# Shaping a minibinder for a flavodoxin-like protein

A phenylalanine projects from a loop of our target, and side chains from different binder helices gather around it. The target is a flavodoxin-like domain-containing protein from the bacterial candidate phyla, and the design is an 84-residue minibinder. All structures and binding effects here are model predictions, so experiments might tell a different story.

Target sequence: MNILIVYYSLTNVTKNVVEIFKENLSKKHSVSLFELKTEPEFKNNNIKKDFKIVGLPDIKGFDIVLVGGPVWAFGADFPILKFLESVENVKGKEFILFVTMAFPFKWMGGSRALSMMEKFLKEKDGKVLQKFCINRMFKNVEKEAKKISENIISLIKT

Starting binder: DKKAKKILRAMLKYADFLEFFGKFKKKIKAMKKYVRRVLKSDDPASKVKRVAKKLKALQRQVEDAEIGDGEYSEEAKEAFSKYQ

Predicted structure:
């Protein structure tokens, strides 16, 4: 299958997760990465509502699209939400969602983040196959990313 | 017992995060005092579910005050960047 991973990473946490996904999924699938970039760049922990995404991926040629980023407070990060709001060719396409979070329980922002992301895709008739949370407080992020990639391989084995 | 205390300490850290938004400070301080009292109690494990329920309700109050019509305040945006 042709897999695209669209992600945003303010720090290296989400980026490291995505690198592990690429490594493991590439054993059986064609995997492409697309890191969302913003203008202005979110630096010095000064996050602003008024920004643009620099470039958007075309998802049309991919069988499965992974979408993920950090939990920002109680929801999904703004770059991922802006991507999902604007993305085209969603109808009938299959998605897997993931978030990285500093706190250990889904109700501490993870569940709401995934729900916000899923809403945009379902409103456009996209199919969300699975959703994942990766917490940094109680888990080794690298081990969790490997486990999740194995679950994804099993899930899409058709 | 060790797992229960680890969970309660994580909930205490999450209450610190909620207090950072500057709303419901009295309720959050009371919640932190309650969690510390449970940590020092004879049977912390028996209280974990009740602590989680109370903290989750408080988190919903803070979230509702910060998000409004699905948008974070400028204070919230500045605050949560420290935890990413």
């Amino acid at each position: 299958m042709n897999i695209l991973i669209v992600y945003y990473s303010l720090t290296n946490v989400t980026k490291n997760v995505v690198e592990i996904f690429k490594e493991n999924l590439s054993k059986k699938h064609s995997v492409s990465l697309f890191e969302l970039k913003t203008e202005p760049e979110f630096k010095n922990n000064n996050i602003k509502k008024d920004f643009k995404i620099v470039g958007l991926p075309d998802i049309k040629g991919f069988d499965i699209v992974l979408v993920g980023g950090p939990v920002w407070a109680f929801g999904a990060d703004f770059p991922i939400l802006k991507f999902l709001e604007s993305v085209e060719n969603v109808k009938g396409k299959e998605f897997i969602l993931f978030v990285t979070m500093a706190f250990p329980f889904k109700w501490m922002g993870g569940s709401r983040a995934l729900s916000m992301m899923e809403k945009f895709l379902k409103e456009k008739d996209g199919k969300v196959l699975q959703k994942f949370c990766i917490n940094r407080m109680f888990k080794n992020v690298e081990k969790e990313a490997k486990k999740i990639s194995e679950n994804i391989i099993s899930l899409i084995k058709t | 017992d060790k797992k229960a205390k680890k969970i309660l300490r994580a909930m205490l850290k999450y209450a610190d995060f909620l207090e950072f938004f500057g709303k419901f400070k009295k309720k959050i301080k009371a919640m932190k005092k309650y969690v510390r009292r449970v940590l020092k109690s004879d049977d912390p494990a028996s209280k974990v579910k009740r602590v989680a329920k109370k903290l989750k309700a408080l988190q919903r109050q803070v979230e509702d005050a910060e998000i409004g019509d699905g948008e974070y305040s400028e204070e919230a945006k500045e605050a949560f960047s420290k935890y990413q």

That phenylalanine is the target's Phe74. With Trp72, Ala73, Phe103 and Trp107, it forms a largely hydrophobic surface. Each mutant is built on the current lead, the best binder so far, and compared with it.

## Mutant 1

Q: What do you predict F17K with K77R does to target engagement?

A: Probably much weaker engagement, so the starting design stays. Binder Phe17, in helix 1, lies against target Ala73 and Phe103. Lysine trades Ala73 for Phe74, and the binder shifts, taking its Gln59 and Glu63 off Phe74. Binder Arg77 reaches target Phe78, whereas Lys77 only grazed Ile47 and Lys49. A charge on the hydrophobic patch is a plausible cause, though neither mutation is tested alone.

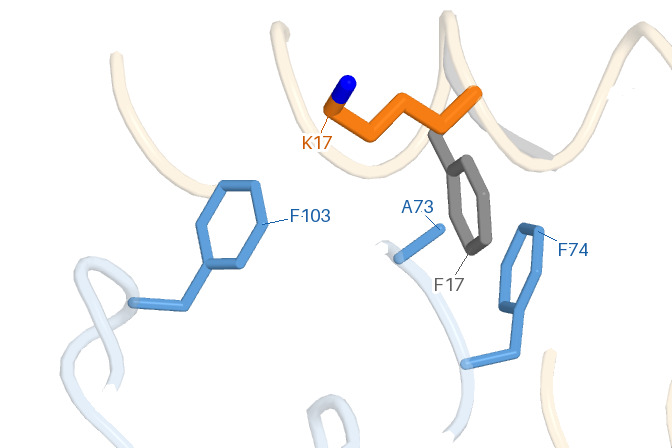
F17K beside target Ala73, Phe74 and Phe103, with the old binder laid onto the new pose (old side chain gray, new orange, target blue). In every panel, a dashed line is a polar contact in that particular model; the text follows the consensus of the predictions, so the two can differ.

## Mutant 2

Q: Claim: K6R with F80I makes a better binder than the current lead. Agree or disagree?

A: Agree; it is predicted to bind far better and becomes the current lead. In helix 4, Ile80 touches target Ile47, Trp72 and Ala73, just as phenylalanine did, while binder Arg6 keeps lysine's contact with target Phe138. Elsewhere, binder Glu71 gains a hydrogen bond to the backbone of target Lys49, and binder Tyr83 reaches Ala102. Perhaps the smaller isoleucine lets its surroundings settle closer.

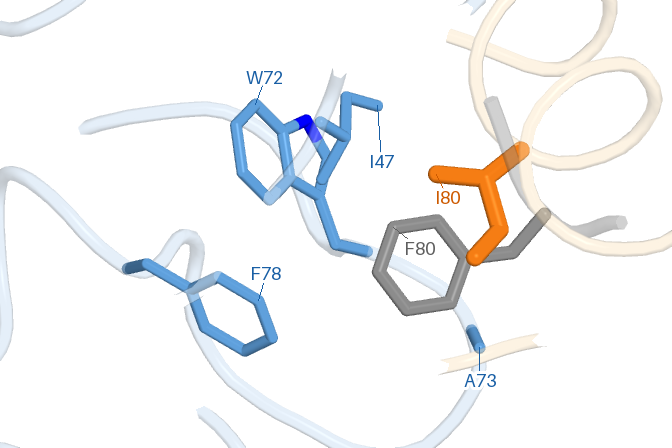
F80I among target Ile47, Trp72, Ala73 and Phe78.

## Mutant 3

Q: If we made F17H with E63M, would the binder lose grip?

A: Yes, its grip is expected to loosen, and we keep neither mutation. His17 retains target Ala73 and Phe103 and adds Phe74, but the binder moves, and its Tyr14 leaves target Trp107. Met63, in helix 3, still touches target Phe74 and Arg112, without glutamate's salt bridge to the latter. Histidine's smaller, more polar ring may be a poor substitute for phenylalanine.

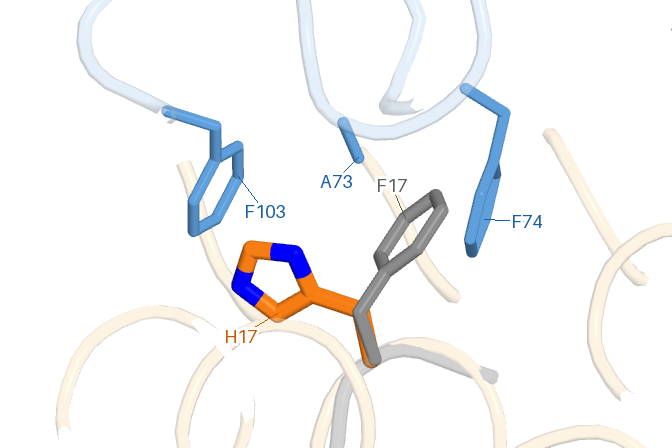
F17H near target Ala73, Phe74 and Phe103, with the old binder overlaid on the new pose.

## Mutant 4

Q: Is the mutant with E63R and I80L a stronger binder than the current lead?

A: No, it is modelled as about equivalent, and the lead stands. Leu80 keeps isoleucine's partners. Arg63 still rests on target Phe74 and Arg112, but like charges now replace the salt bridge. This suggests the bridge is dispensable, although new hydrogen bonds from binder Arg6 and Gln59 to the target backbone may mask a cost.

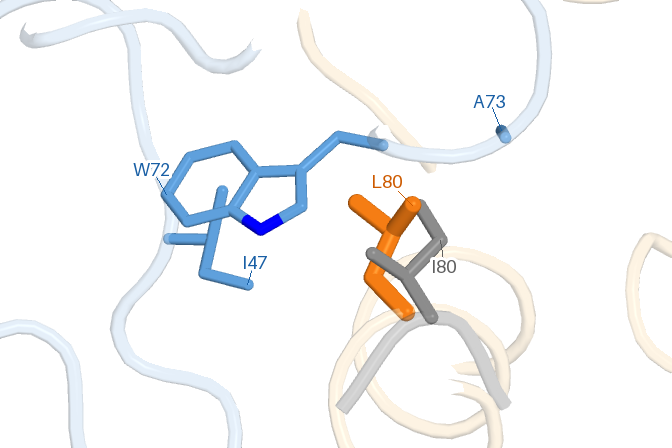
I80L beside target Ile47, Trp72 and Ala73.

## Mutant 5

Q: I'm tempted to drop K13A with E63I from the panel. Would we miss a better binder?

A: Yes; predicted binding improves, and this becomes the current lead. Binder Lys13 only brushed target Phe103 and Met137, so alanine sacrifices little. Ile63 gives up the salt bridge but stays against target Phe74 and Arg112, and binder Gln59 gains a hydrogen bond to the backbone of Trp107. A branched hydrocarbon plausibly suits the Phe74 ring better than a carboxylate does.

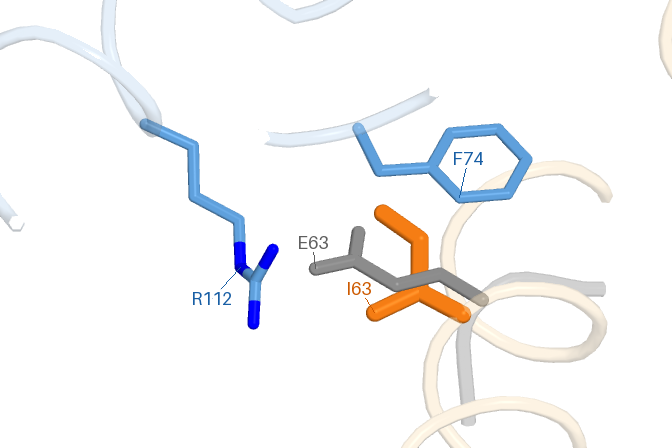
E63I beside target Phe74 and Arg112.

## Mutant 6

Q: Can you help me understand how I80L with Y83F affects recognition of the target?

A: Computed recognition suffers, so the lead is unchanged. Leu80 again keeps isoleucine's partners. Phe83, lacking tyrosine's hydroxyl, holds target Phe103 but loses Ala102, and binder Glu71 lets go of target Lys48 and Lys49. We cannot simply blame the hydroxyl: the Ala102 contact and Glu71's hydrogen bond also vanish in mutant 4, which shares I80L.

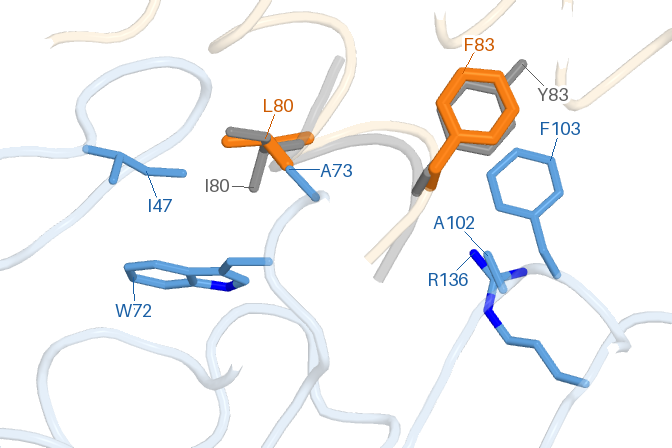
I80L and Y83F with target Ile47, Trp72, Ala73, Ala102 and Phe103.

## Mutant 7

Q: What consequence do you predict for engagement from F17Y with E66L?

A: Probably stronger engagement, and both mutations join the current lead. Tyr17 preserves the ring's contacts with target Ala73 and Phe103 and adds a hydrogen bond to the Ala73 backbone. Binder Glu66 had no lasting partner, whereas Leu66 reaches target Phe74. Either may help, one by satisfying a backbone polar group, the other by covering more hydrophobic surface.

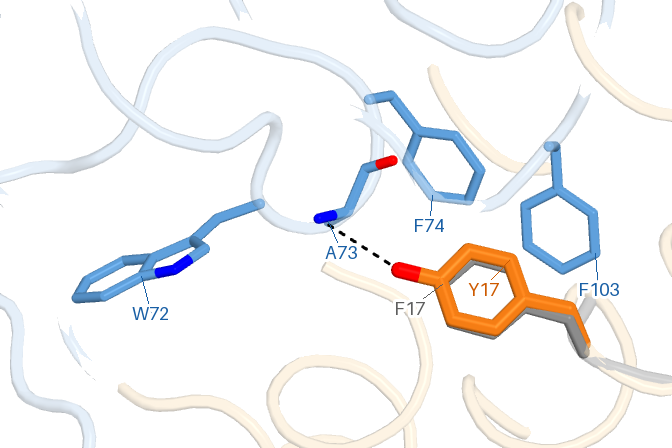
F17Y with target Trp72, Ala73, Phe74 and Phe103.

## Mutant 8

Q: Claim: E71Q with S81N outperforms the current lead. Do you agree?

A: Disagree; it is predicted to bind far worse and is set aside. Binder Glu71 lay along target Lys48 and Lys49, bonding to the latter's backbone. Gln71 makes no stable contact, and neighbouring Gly70 loses its own bond to Lys49. Meanwhile, S81N moves a hydrogen bond from target Asn45 to Asn44. The negative charge may be what holds this binder loop beside the lysines.

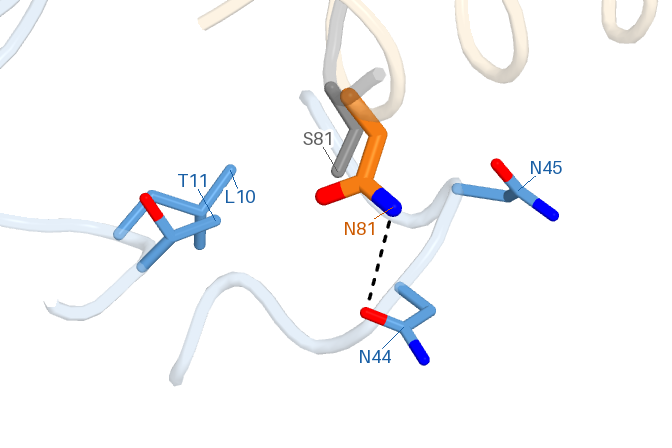
S81N near target Leu10, Thr11, Asn44 and Asn45.

## Mutant 9

Q: Would a binder carrying Y17R and L18W lose its grip?

A: Yes, its modelled grip loosens greatly, and the lead holds. Arg17 keeps target Phe103 but loses both the packing and the hydrogen bond at Ala73. Binder Trp18 touches target Phe74, as leucine did. The binder shifts, and its loop loses contacts with target Lys48 and Lys49. As with lysine, a positive charge at 17 seems unsuitable, though tryptophan's bulk may contribute.

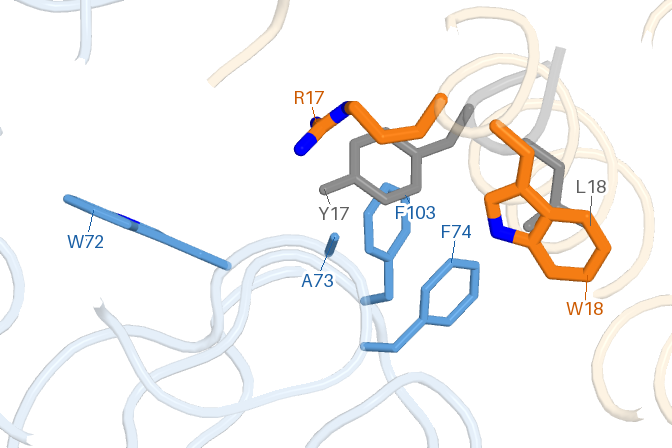
Y17R and L18W with target Trp72, Ala73, Phe74 and Phe103.

## Mutant 10

Q: Does R6Y with A10G give a stronger binder than the current lead?

A: No, a weaker one by prediction, so neither is kept. Binder Arg6 and Ala10 both leaned on target Phe138, with Ala10 also meeting Pro104. Their replacements only skim the surface. Lost packing is a likely explanation, and glycine may also destabilize helix 1.

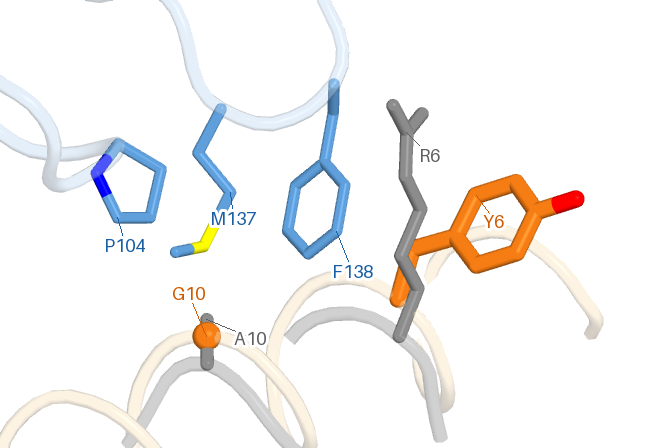
A10G and R6Y near target Pro104, Met137 and Phe138.

## Mutant 11

Q: Suppose I drop M11L with E71L. Am I missing a better binder?

A: No, drop it; computed binding declines sharply. Leu11 settles against target Trp107, which methionine hardly reached. But Leu71 abandons target Lys48 and Lys49, and binder Gly70 and Lys77 lose their hydrogen bonds to Lys49 and Ile47. Polar and hydrophobic replacements have now both detached, strengthening the inference that Glu71's charge matters.

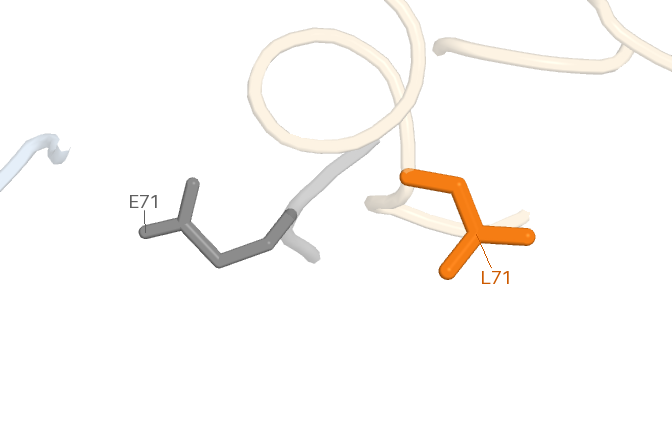
E71L, with the old binder overlaid on the new pose and no target residue near enough to draw.

## Mutant 12

Q: I wonder, how do R6M and Q84F affect recognition?

A: Predicted recognition suffers badly, and the lead remains. Met6 keeps arginine's contact with target Phe138. The binder's terminal Gln84 nestled among target Leu10, Thr11, Pro70 and Trp72, hydrogen-bonding to Trp72. Phe84 loses that bond along with Leu10 and Thr11, though its backbone still bonds to target Arg136. This niche appears to need a polar partner.

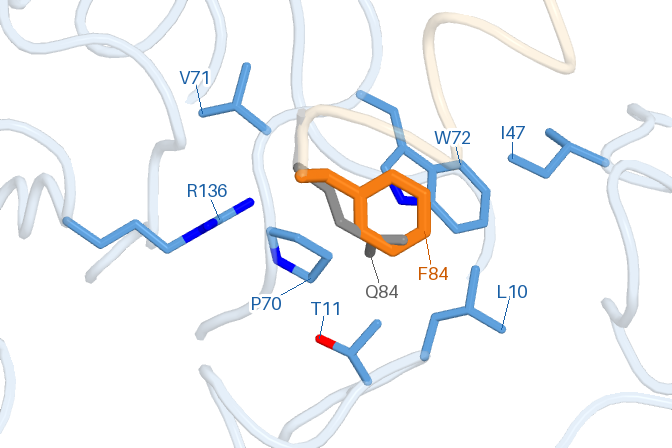
Q84F with target Leu10, Thr11, Pro70, Trp72 and Arg136.

## Mutant 13

Q: What is your prediction for engagement with M11W and K82E?

A: Probably weaker engagement, so we keep the lead. Trp11 contacts target Phe105, Trp107 and Met108, where methionine scarcely touched. However, binder Lys82's backbone hydrogen bond to target Arg136 disappears with glutamate, despite the opposite charges. That loss may outweigh the added packing, but the contacts alone cannot settle it.

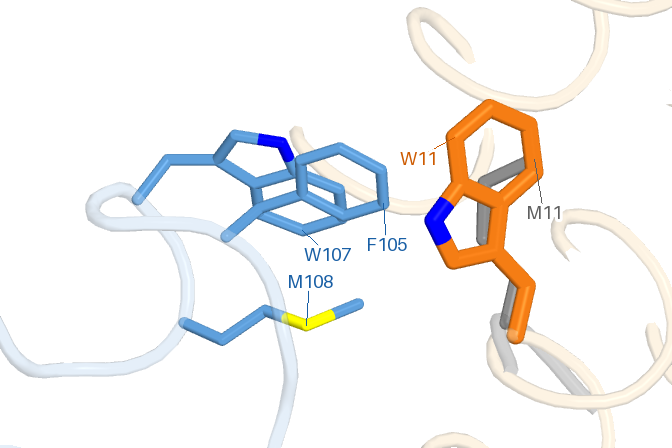
M11W beside target Phe105, Trp107 and Met108.

## Mutant 14

Q: Claim: L66W with G70Q beats the current lead. Agree or disagree?

A: Disagree; it is expected to bind worse and is not carried forward. Trp66 keeps target Phe74 and adds Ala73. Gln70 loses glycine's backbone hydrogen bond to target Lys49, and binder Gln84 loses its bond to Trp72. Glycine may permit a loop shape that glutamine resists, or the larger ring may displace its neighbours.

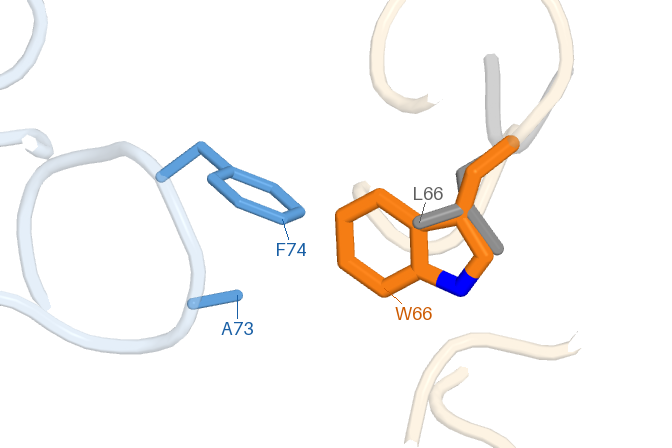
L66W beside target Ala73 and Phe74.

## Mutant 15

Q: If Q59M and S81I were made, would the grip loosen?

A: No, the predicted grip stays about the same, and so the lead is retained. Met59 keeps target Phe74 and exchanges a hydrogen bond to the Trp107 backbone for packing against that residue. Ile81 gives up serine's bond to target Asn45 but adds contact with Leu10 and Ile47. Gains and losses seem to cancel.

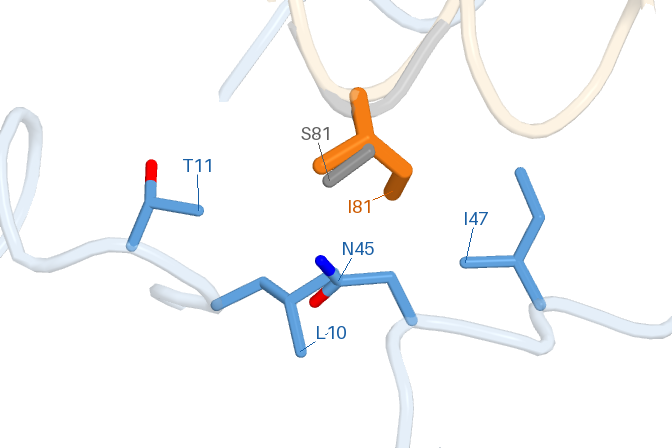
S81I among target Leu10, Thr11, Asn45 and Ile47.

## What this target wants

The best design overall is mutant 7, carrying K6R, K13A, F17Y, E63I, E66L and F80I. It is predicted to bind far better than the start, with a confidently modelled interface.

Final binder: DKKAKRILRAMLAYADYLEFFGKFKKKIKAMKKYVRRVLKSDDPASKVKRVAKKLKALQRQVIDALIGDGEYSEEAKEAISKYQ

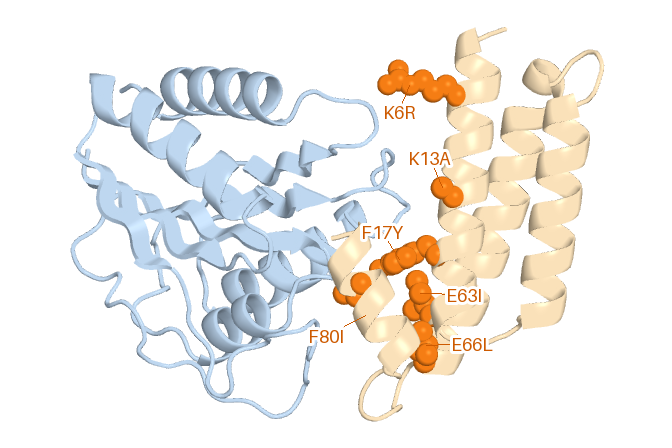
The final complex, with the target pale blue, the binder pale orange and side chains changed from the start as orange spheres.

Because the mutations come in pairs, preferences at single positions are inferences. The predictions favor hydrophobic cover around target Phe74, from binder Leu18, Phe21, Val62, Ile63 and Leu66. They favor an uncharged aromatic ring at binder position 17, particularly a tyrosine bonding to the Ala73 backbone, and a compact isoleucine at 80 against target Ile47, Trp72 and Ala73. Binder Tyr14 and Tyr83 cover target Phe103, while binder Arg6 and Ala10 rest on Phe138.

Around that core, the predictions favor specific polar anchors: the binder's flexible Gly70 and acidic Glu71 at target Lys49, and its Gln84 bonding to Trp72. They disfavor lysine, arginine or histidine at 17, glycine at 10, removing the charge at 71 and phenylalanine at 84. Nor do they reward bulk alone, since every mutant that adds a tryptophan fares worse.